# Side-chain substitutions in a minibinder against an archaeal hydrogenase

The target was a hydrogenase protein, or possibly one domain of it, from Candidatus Thermoplasmatota. The binding site spanned a β-sheet face, adjacent helices and a long loop, which the 66-residue binder approached mainly with its second and third helices.

Target sequence: MDLNQLLEELKRVSGGEGFVQDQEMSKTSRRRRVWVTADRRNFRSVILKLVEMYTYPQLSFIVAQDLGDRLQLIYSFEVNSGKPLEAVEVSVKVDIPKDDPRIATITDMFPGAEVYEREAQEMIGVDVVGLPDKRRLLIPEDFPEGVFPLRLDEKGIPPELWKKKSPHPLEGDGNE

Starting binder sequence: MTEELLKIVEEMYKKVEDKEVKDTVNNIFEQIKELEKKLGKDSFEKIKFRILLYAFRLLKVYLDKN

This is the structural model for those sequences.
Amino acid sequence: MDLNQLLEELKRVSGGEGFVQDQEMSKTSRRRRVWVTADRRNFRSVILKLVEMYTYPQLSFIVAQDLGDRLQLIYSFEVNSGKPLEAVEVSVKVDIPKDDPRIATITDMFPGAEVYEREAQEMIGVDVVGLPDKRRLLIPEDFPEGVFPLRLDEKGIPPELWKKKSPHPLEGDGNE
Amino acid sequence: MTEELLKIVEEMYKKVEDKEVKDTVNNIFEQIKELEKKLGKDSFEKIKFRILLYAFRLLKVYLDKN
């Protein structure tokens, strides 16, 4: 399938925007990537379309980021993995509101997504609906509850938490 | 291990072109500095590694690697 045909199919399902990156980076390396955006109510349909179109799509990872006015999740997949010069990365971007940061799990399609989804919950404060185990996986037990280290708002690292800082003389007493 | 990952993330940051991603990664670096100030050393080192790994994956999405 041509990358533009893939993009158009994914856009039809998502109702969103997208673009193709298909360029030779070196004699042995080619950037083959499709980006598509989806509403959080439609993004599962886009991912399901990949599962329908390809025999063994692979989830590479899930990351979430705080863009200031909203949160964004990026689901990255590789399709045609057994064909090195035909392998394509597909990245699905989903914006979610910071005051209602819910998104459905994809563990029904990709069981390996659980670790990435739990990580997104811990780091950014996304609420992945349908995850059976929401316990913190990565953050130390003494880290404050309800604080998300990669958030850029009041749910991130608040000033009142400075008391937990070790008095470390090599830091240069507040000159930072 | 954490310092090696930091070097990799910094190298990738220099190569990525997308402004929004670069701004996000800069914010991540600032959050690491703030976390160092508020956490005990052991807890900070654990979370620092995880945050850098997160930054690595984010940069990887925007940067083709040979």

All structures and binding outcomes here were predicted, with no experimental measurements behind them. Each trial was made on, and compared with, the best design up to that point, called the working design.

## 1. R57K

For R57K, the prediction was essentially unchanged binding. Arg57, in the binder's third helix, had formed a salt bridge with target Glu119 and rested against Phe61 and Tyr116. Lysine kept the salt bridge without the aromatic contacts, suggesting that those contacts added little. The starting sequence remained the working design.

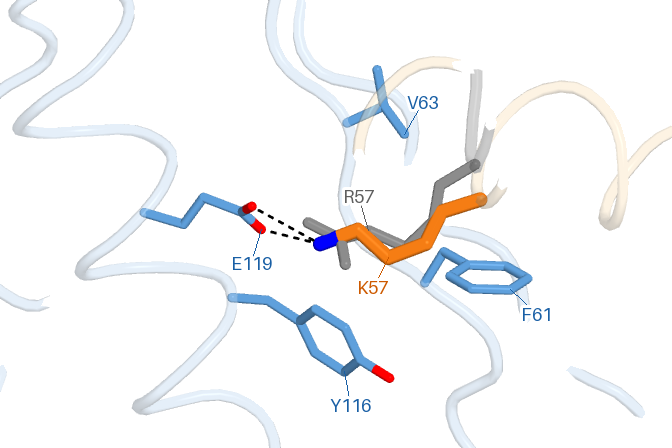
R57K beside target Phe61, Tyr116 and Glu119, with the old side chain in gray, the new one in orange and target residues in blue. Only one of the repeated predictions is pictured each time, with dashes for its possible hydrogen bonds; the text counts only contacts that most of the models share.

## 2. K38Y and R57K

With K38Y and R57K, the binder was predicted to hold the target more avidly, and both were carried forward. Lys38, in the second helix, had lain against target Ile157 and Trp162, whereas Tyr38 found no consistent partner. Lys57 again paired with Glu119. The binder repositioned, bringing its Gln31 to target Ile157, its Ile51 to Pro149 and its Leu63 backbone to Arg31. Since R57K alone had been neutral, K38Y probably drove the gain, perhaps through this rearrangement.

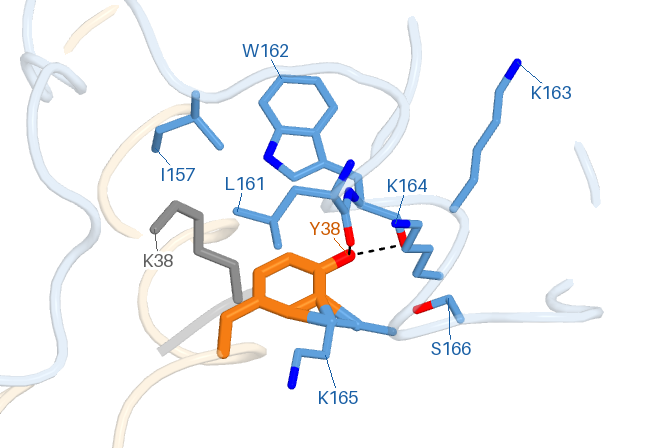
K38Y near target Ile157, Leu161 and Trp162.

## 3. Y54Q

By the model's reckoning, the Y54Q variant was a far stronger binder, and it became the working design. Tyr54, in the third helix, had touched target Val63, Ala64, Glu119, Met123 and Leu150, hydrogen-bonding to the Ala64 backbone. Glutamine retained the last three neighbors and formed a hydrogen bond with Glu119, while binder Lys60 gained contact with target Phe61. A slimmer amide plausibly suited this partly polar pocket better than an aromatic ring.

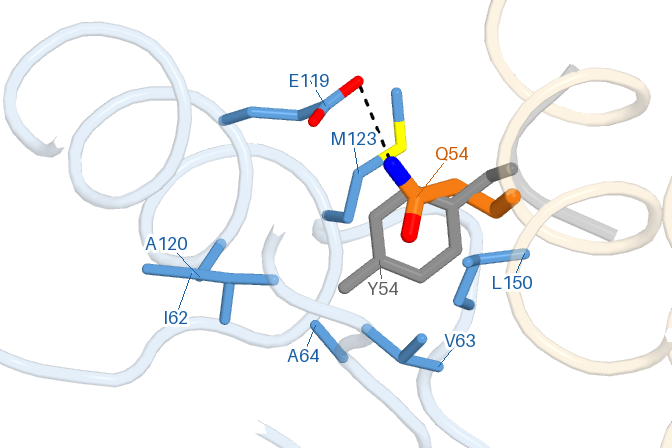
Y54Q among target Val63, Ala64, Glu119, Met123 and Leu150.

## 4. L35G and K46L

The effect of L35G and K46L on predicted binding was strongly detrimental, and neither was kept. Leu35, in the second helix, had nestled against target Phe143 and Ile157; glycine only grazed Ile157. In the third helix, Leu46 lost the contact that lysine had made with target Pro140. The binder moved, breaking hydrogen bonds from its Thr24 and Gln31. Lost hydrophobic surface and glycine's poor helix propensity were likely factors, although the substitutions were not separated.

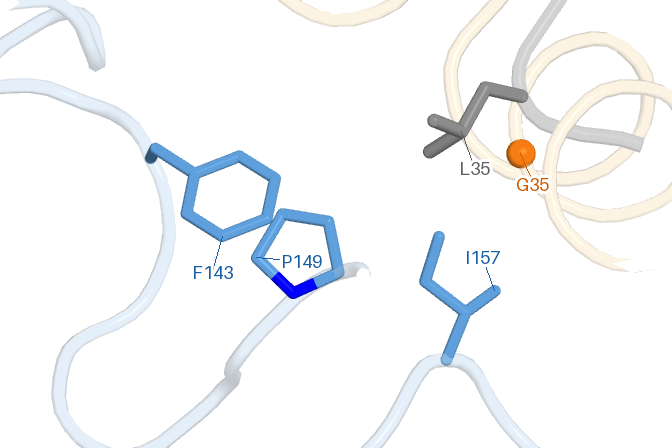
L35G facing target Phe143, Pro149 and Ile157.

## 5. K37I and I51F

The call for K37I and I51F was that predicted binding fell sharply, so both were dropped. Lys37, in the second helix, had only brushed target Lys165, and isoleucine made no lasting contact. Phe51, in the third helix, kept isoleucine's contacts with target Pro149 and Leu150 and added Met123. However, binder Ile47 left target Phe143, and Thr24 lost its hydrogen bond to target Gln65. The rigid ring may have crowded the interface, but K37I could also have contributed.

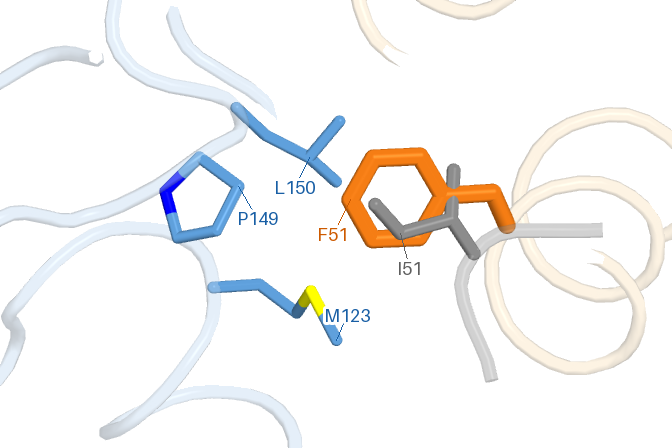
I51F beside target Met123, Pro149 and Leu150.

## 6. I28E and D64S

With I28E and D64S, the binder was expected to bind much less avidly, and the working design stood. In the second helix, Glu28 pressed against target Leu150, which isoleucine had scarcely reached. Near the binder's C-terminus, Ser64 gave up aspartate's contact with target Met25 and only skimmed Arg31. The Thr24 hydrogen bond was also lost. Placing a carboxylate against a hydrophobic side chain could have been costly, though either substitution might have been responsible.

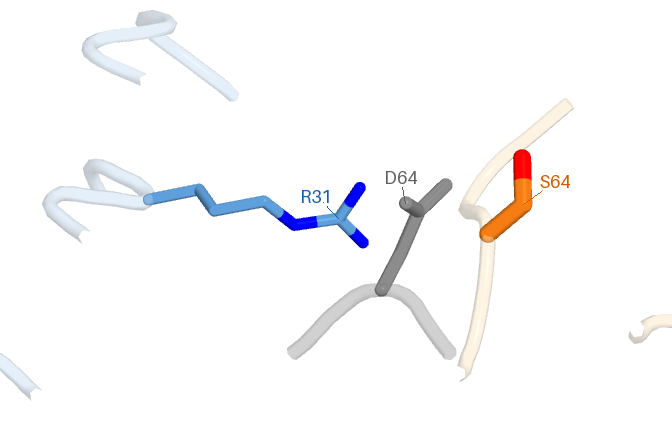
D64S near target Arg31, with the old binder overlaid on the new pose.

## 7. Q31R and R50Q

In the model, the variant carrying Q31R and R50Q was a weaker binder, and it was set aside. Gln31, in the second helix, had hydrogen-bonded to the backbone of target Pro149 and Arg151 while touching Leu150, Ile157 and Trp162. Arginine retained only Ile157. In the third helix, Gln50 met target Leu138 just as arginine had. The binder settled differently, and the lost backbone bonds offered the likeliest explanation, although Q31R was not tested alone.

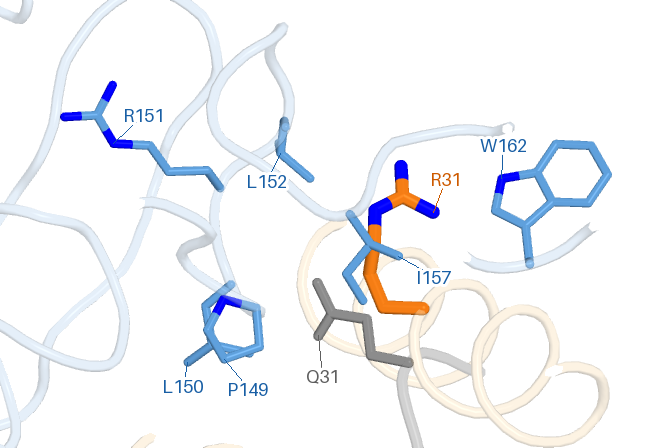
Q31R beside target Pro149, Leu150, Arg151, Ile157 and Trp162.

## 8. Q54R

The computed effect of Q54R on binding was severely detrimental, and glutamine was retained. Gln54 had hydrogen-bonded to target Glu119 and contacted Met123 and Leu150. The arginine variant could not be placed reliably, so its contacts were unknown. Although arginine could in principle pair with Glu119, its long, charged side chain may not have fitted the pocket.

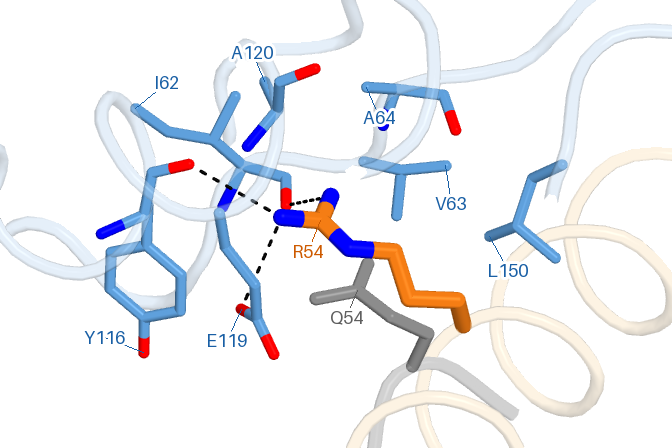
Q54R near target Ala64, Glu119 and Leu150.

## 9. K37E

For K37E, the call was a decline in predicted binding, leaving the working design unchanged. Glutamate lost lysine's marginal contact with target Lys165 and formed no salt bridge, despite the opposite charge. Farther away, binder Thr24 separated from target Gln65. The local contacts did not explain the decline.

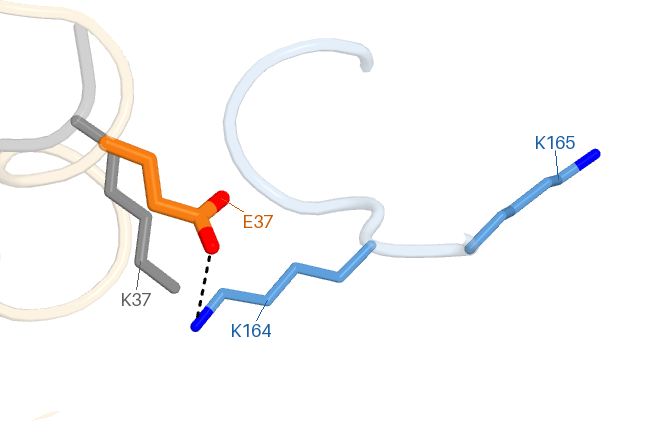
K37E near target Lys164 and Lys165.

## 10. D64P

With D64P, the binder was predicted to bind less avidly, and the substitution was discarded. Like serine, proline lost the contact with target Met25 and made only a glancing one with Arg31. The binder shifted and the Thr24 hydrogen bond disappeared. Aspartate may have helped to position the binder's tail beside this part of the target.

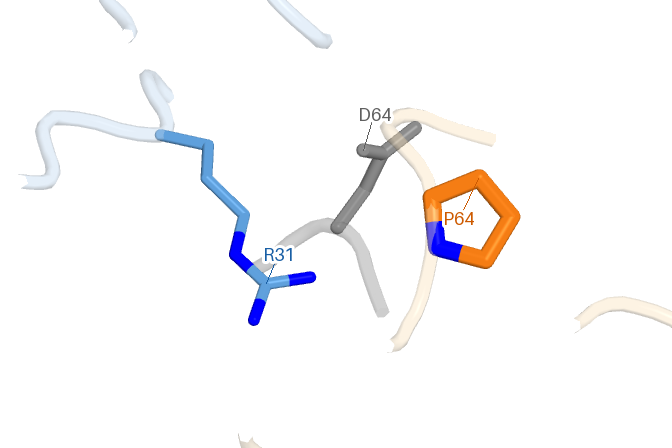
D64P near target Arg31, with the old binder overlaid on the new pose.

## 11. L63D

By the model's estimate, the L63D variant bound about as well as the working design, which stayed in place. Both leucine and aspartate at this tail position hydrogen-bonded to target Arg33 through their backbone, which probably explained the tolerance. Binder Val61 gained contact with target Ile74. Thr24 parted from target Gln65 here too, so that loss did not always accompany a poorer prediction.

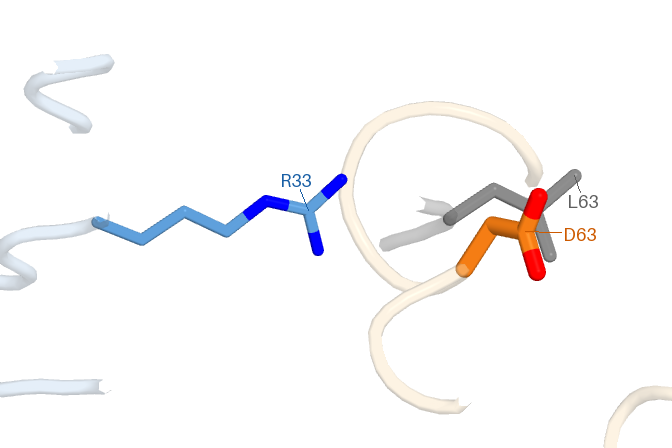
L63D beside target Arg33.

## 12. Q54Y and D64E

The modelled effect of Q54Y and D64E on binding was highly unfavorable, and neither was adopted. Tyrosine recovered its contacts with target Val63 and Ala64 but lacked glutamine's hydrogen bond to Glu119, and binder Lys60 left target Phe61. Glu64 lost Met25 without finding another partner. The result agreed with the preference for glutamine in trial 3, although D64E may have added to the drop.

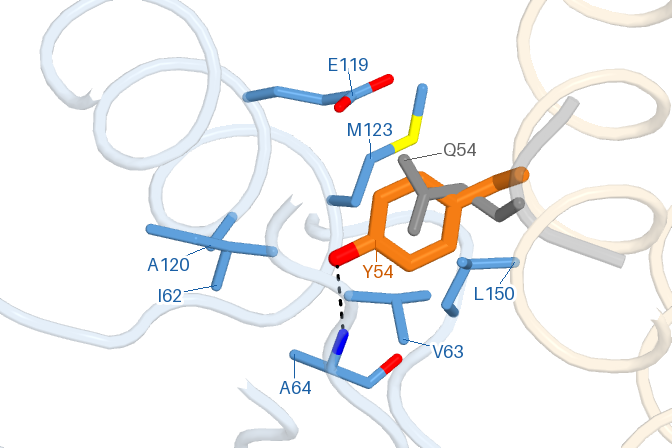
Q54Y among target Val63, Ala64, Glu119, Met123 and Leu150.

## 13. E20Y

The verdict on E20Y was a steep fall in predicted binding, so it was not kept. Glu20, in the second helix, had made no persistent target contact. Tyrosine lay against target Leu67 and hydrogen-bonded to the backbone of Asp66 and Leu67. The binder was displaced, however, separating its Thr24 from target Gln65 and its Asn27 from Leu152. The new contacts apparently came at the expense of a better overall fit.

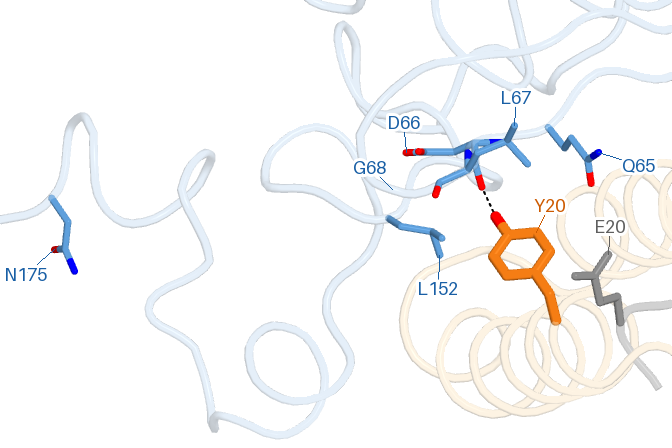
E20Y near target Gln65, Asp66, Leu67 and Leu152.

## 14. I51M

With I51M, the binder was expected to bind more avidly, and this variant became the working design. Methionine touched target Pro149 and Leu150, as isoleucine had. In addition, binder Ile28 reached target Leu150 and Arg50 reached Met123. A flexible, unbranched side chain may have let the helices seat more closely than β-branched isoleucine or rigid phenylalanine allowed.

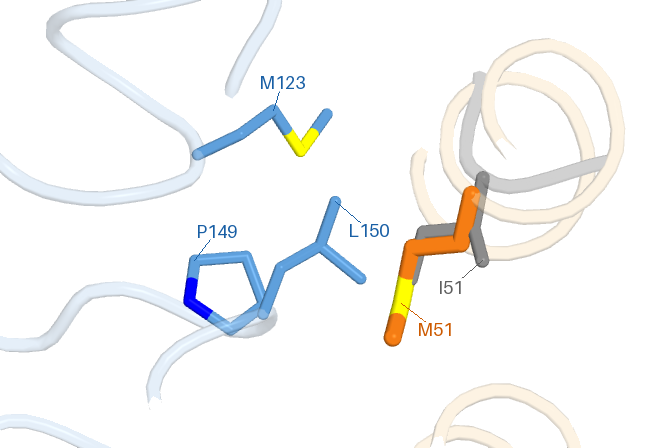
I51M beside target Met123, Pro149 and Leu150.

## 15. Q54L

As modelled, the Q54L variant was a far weaker binder, and it was rejected. In the working design, Gln54 now hydrogen-bonded to both target Glu119 and the Ala64 backbone while touching Leu150. The leucine variant yielded no dependable binding arrangement. Leucine is similar to glutamine in size but cannot form side-chain hydrogen bonds, suggesting that this pocket needed polarity as well as fit.

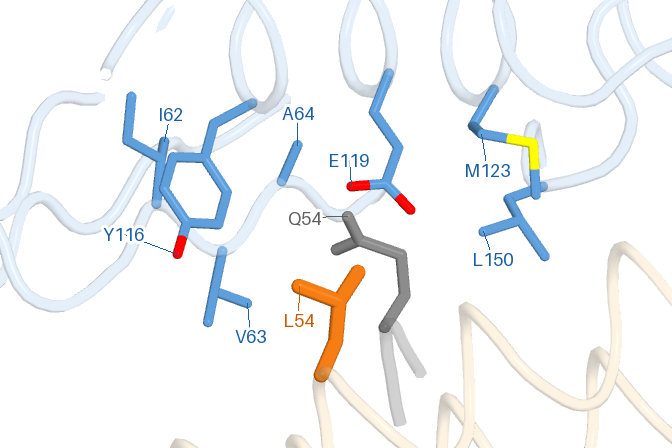
Q54L near target Ala64, Glu119 and Leu150.

## Final design

The best design came from trial 14 and carried K38Y, I51M, Y54Q and R57K. It had a confidently modelled interface and was predicted to bind far better than the starting design.

Final binder sequence: MTEELLKIVEEMYKKVEDKEVKDTVNNIFEQIKELEKYLGKDSFEKIKFRMLLQAFKLLKVYLDKN

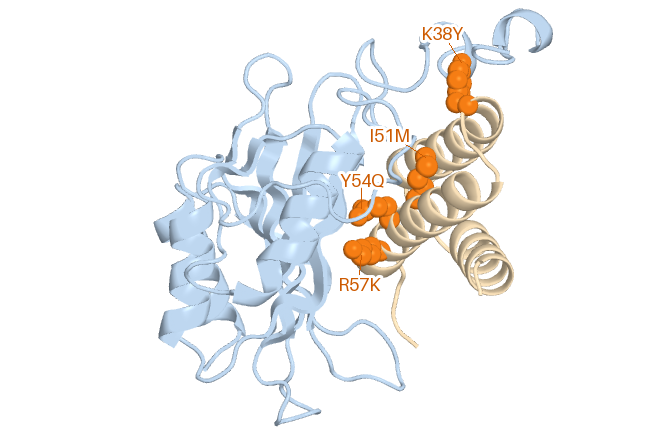
The final complex, with the target in pale blue, the binder in pale orange and side chains that differ from the start as orange spheres.

## What the predictions favored

The clearest preference was for glutamine at binder position 54, whose compact, neutral amide linked target Glu119 and the Ala64 backbone. Tyrosine, arginine and leucine all fared much worse. Nearby, the predictions favored flexible, hydrophobic methionine at 51 against target Pro149 and Leu150. Either lysine or arginine at 57 supplied a salt bridge to Glu119.

Along the target's long loop, the favored designs kept Gln31 for backbone hydrogen bonds and hydrophobic Leu35 and Ile47 against target Phe143, although these were not tested singly. Tyrosine was preferred at 38, where it ultimately contacted target Leu161. On the sheet, binder Val61 and Tyr62 covered target Trp35, while position 63 bonded through its backbone and tolerated aspartate.

The predictions argued against tyrosine at 20 and against replacing Lys37 or Asp64. Glycine at 35, glutamate at 28, arginine at 31 and phenylalanine at 51 were also suspect, though each appeared only alongside another substitution. Added local contacts were unpromising when they disturbed the fit elsewhere.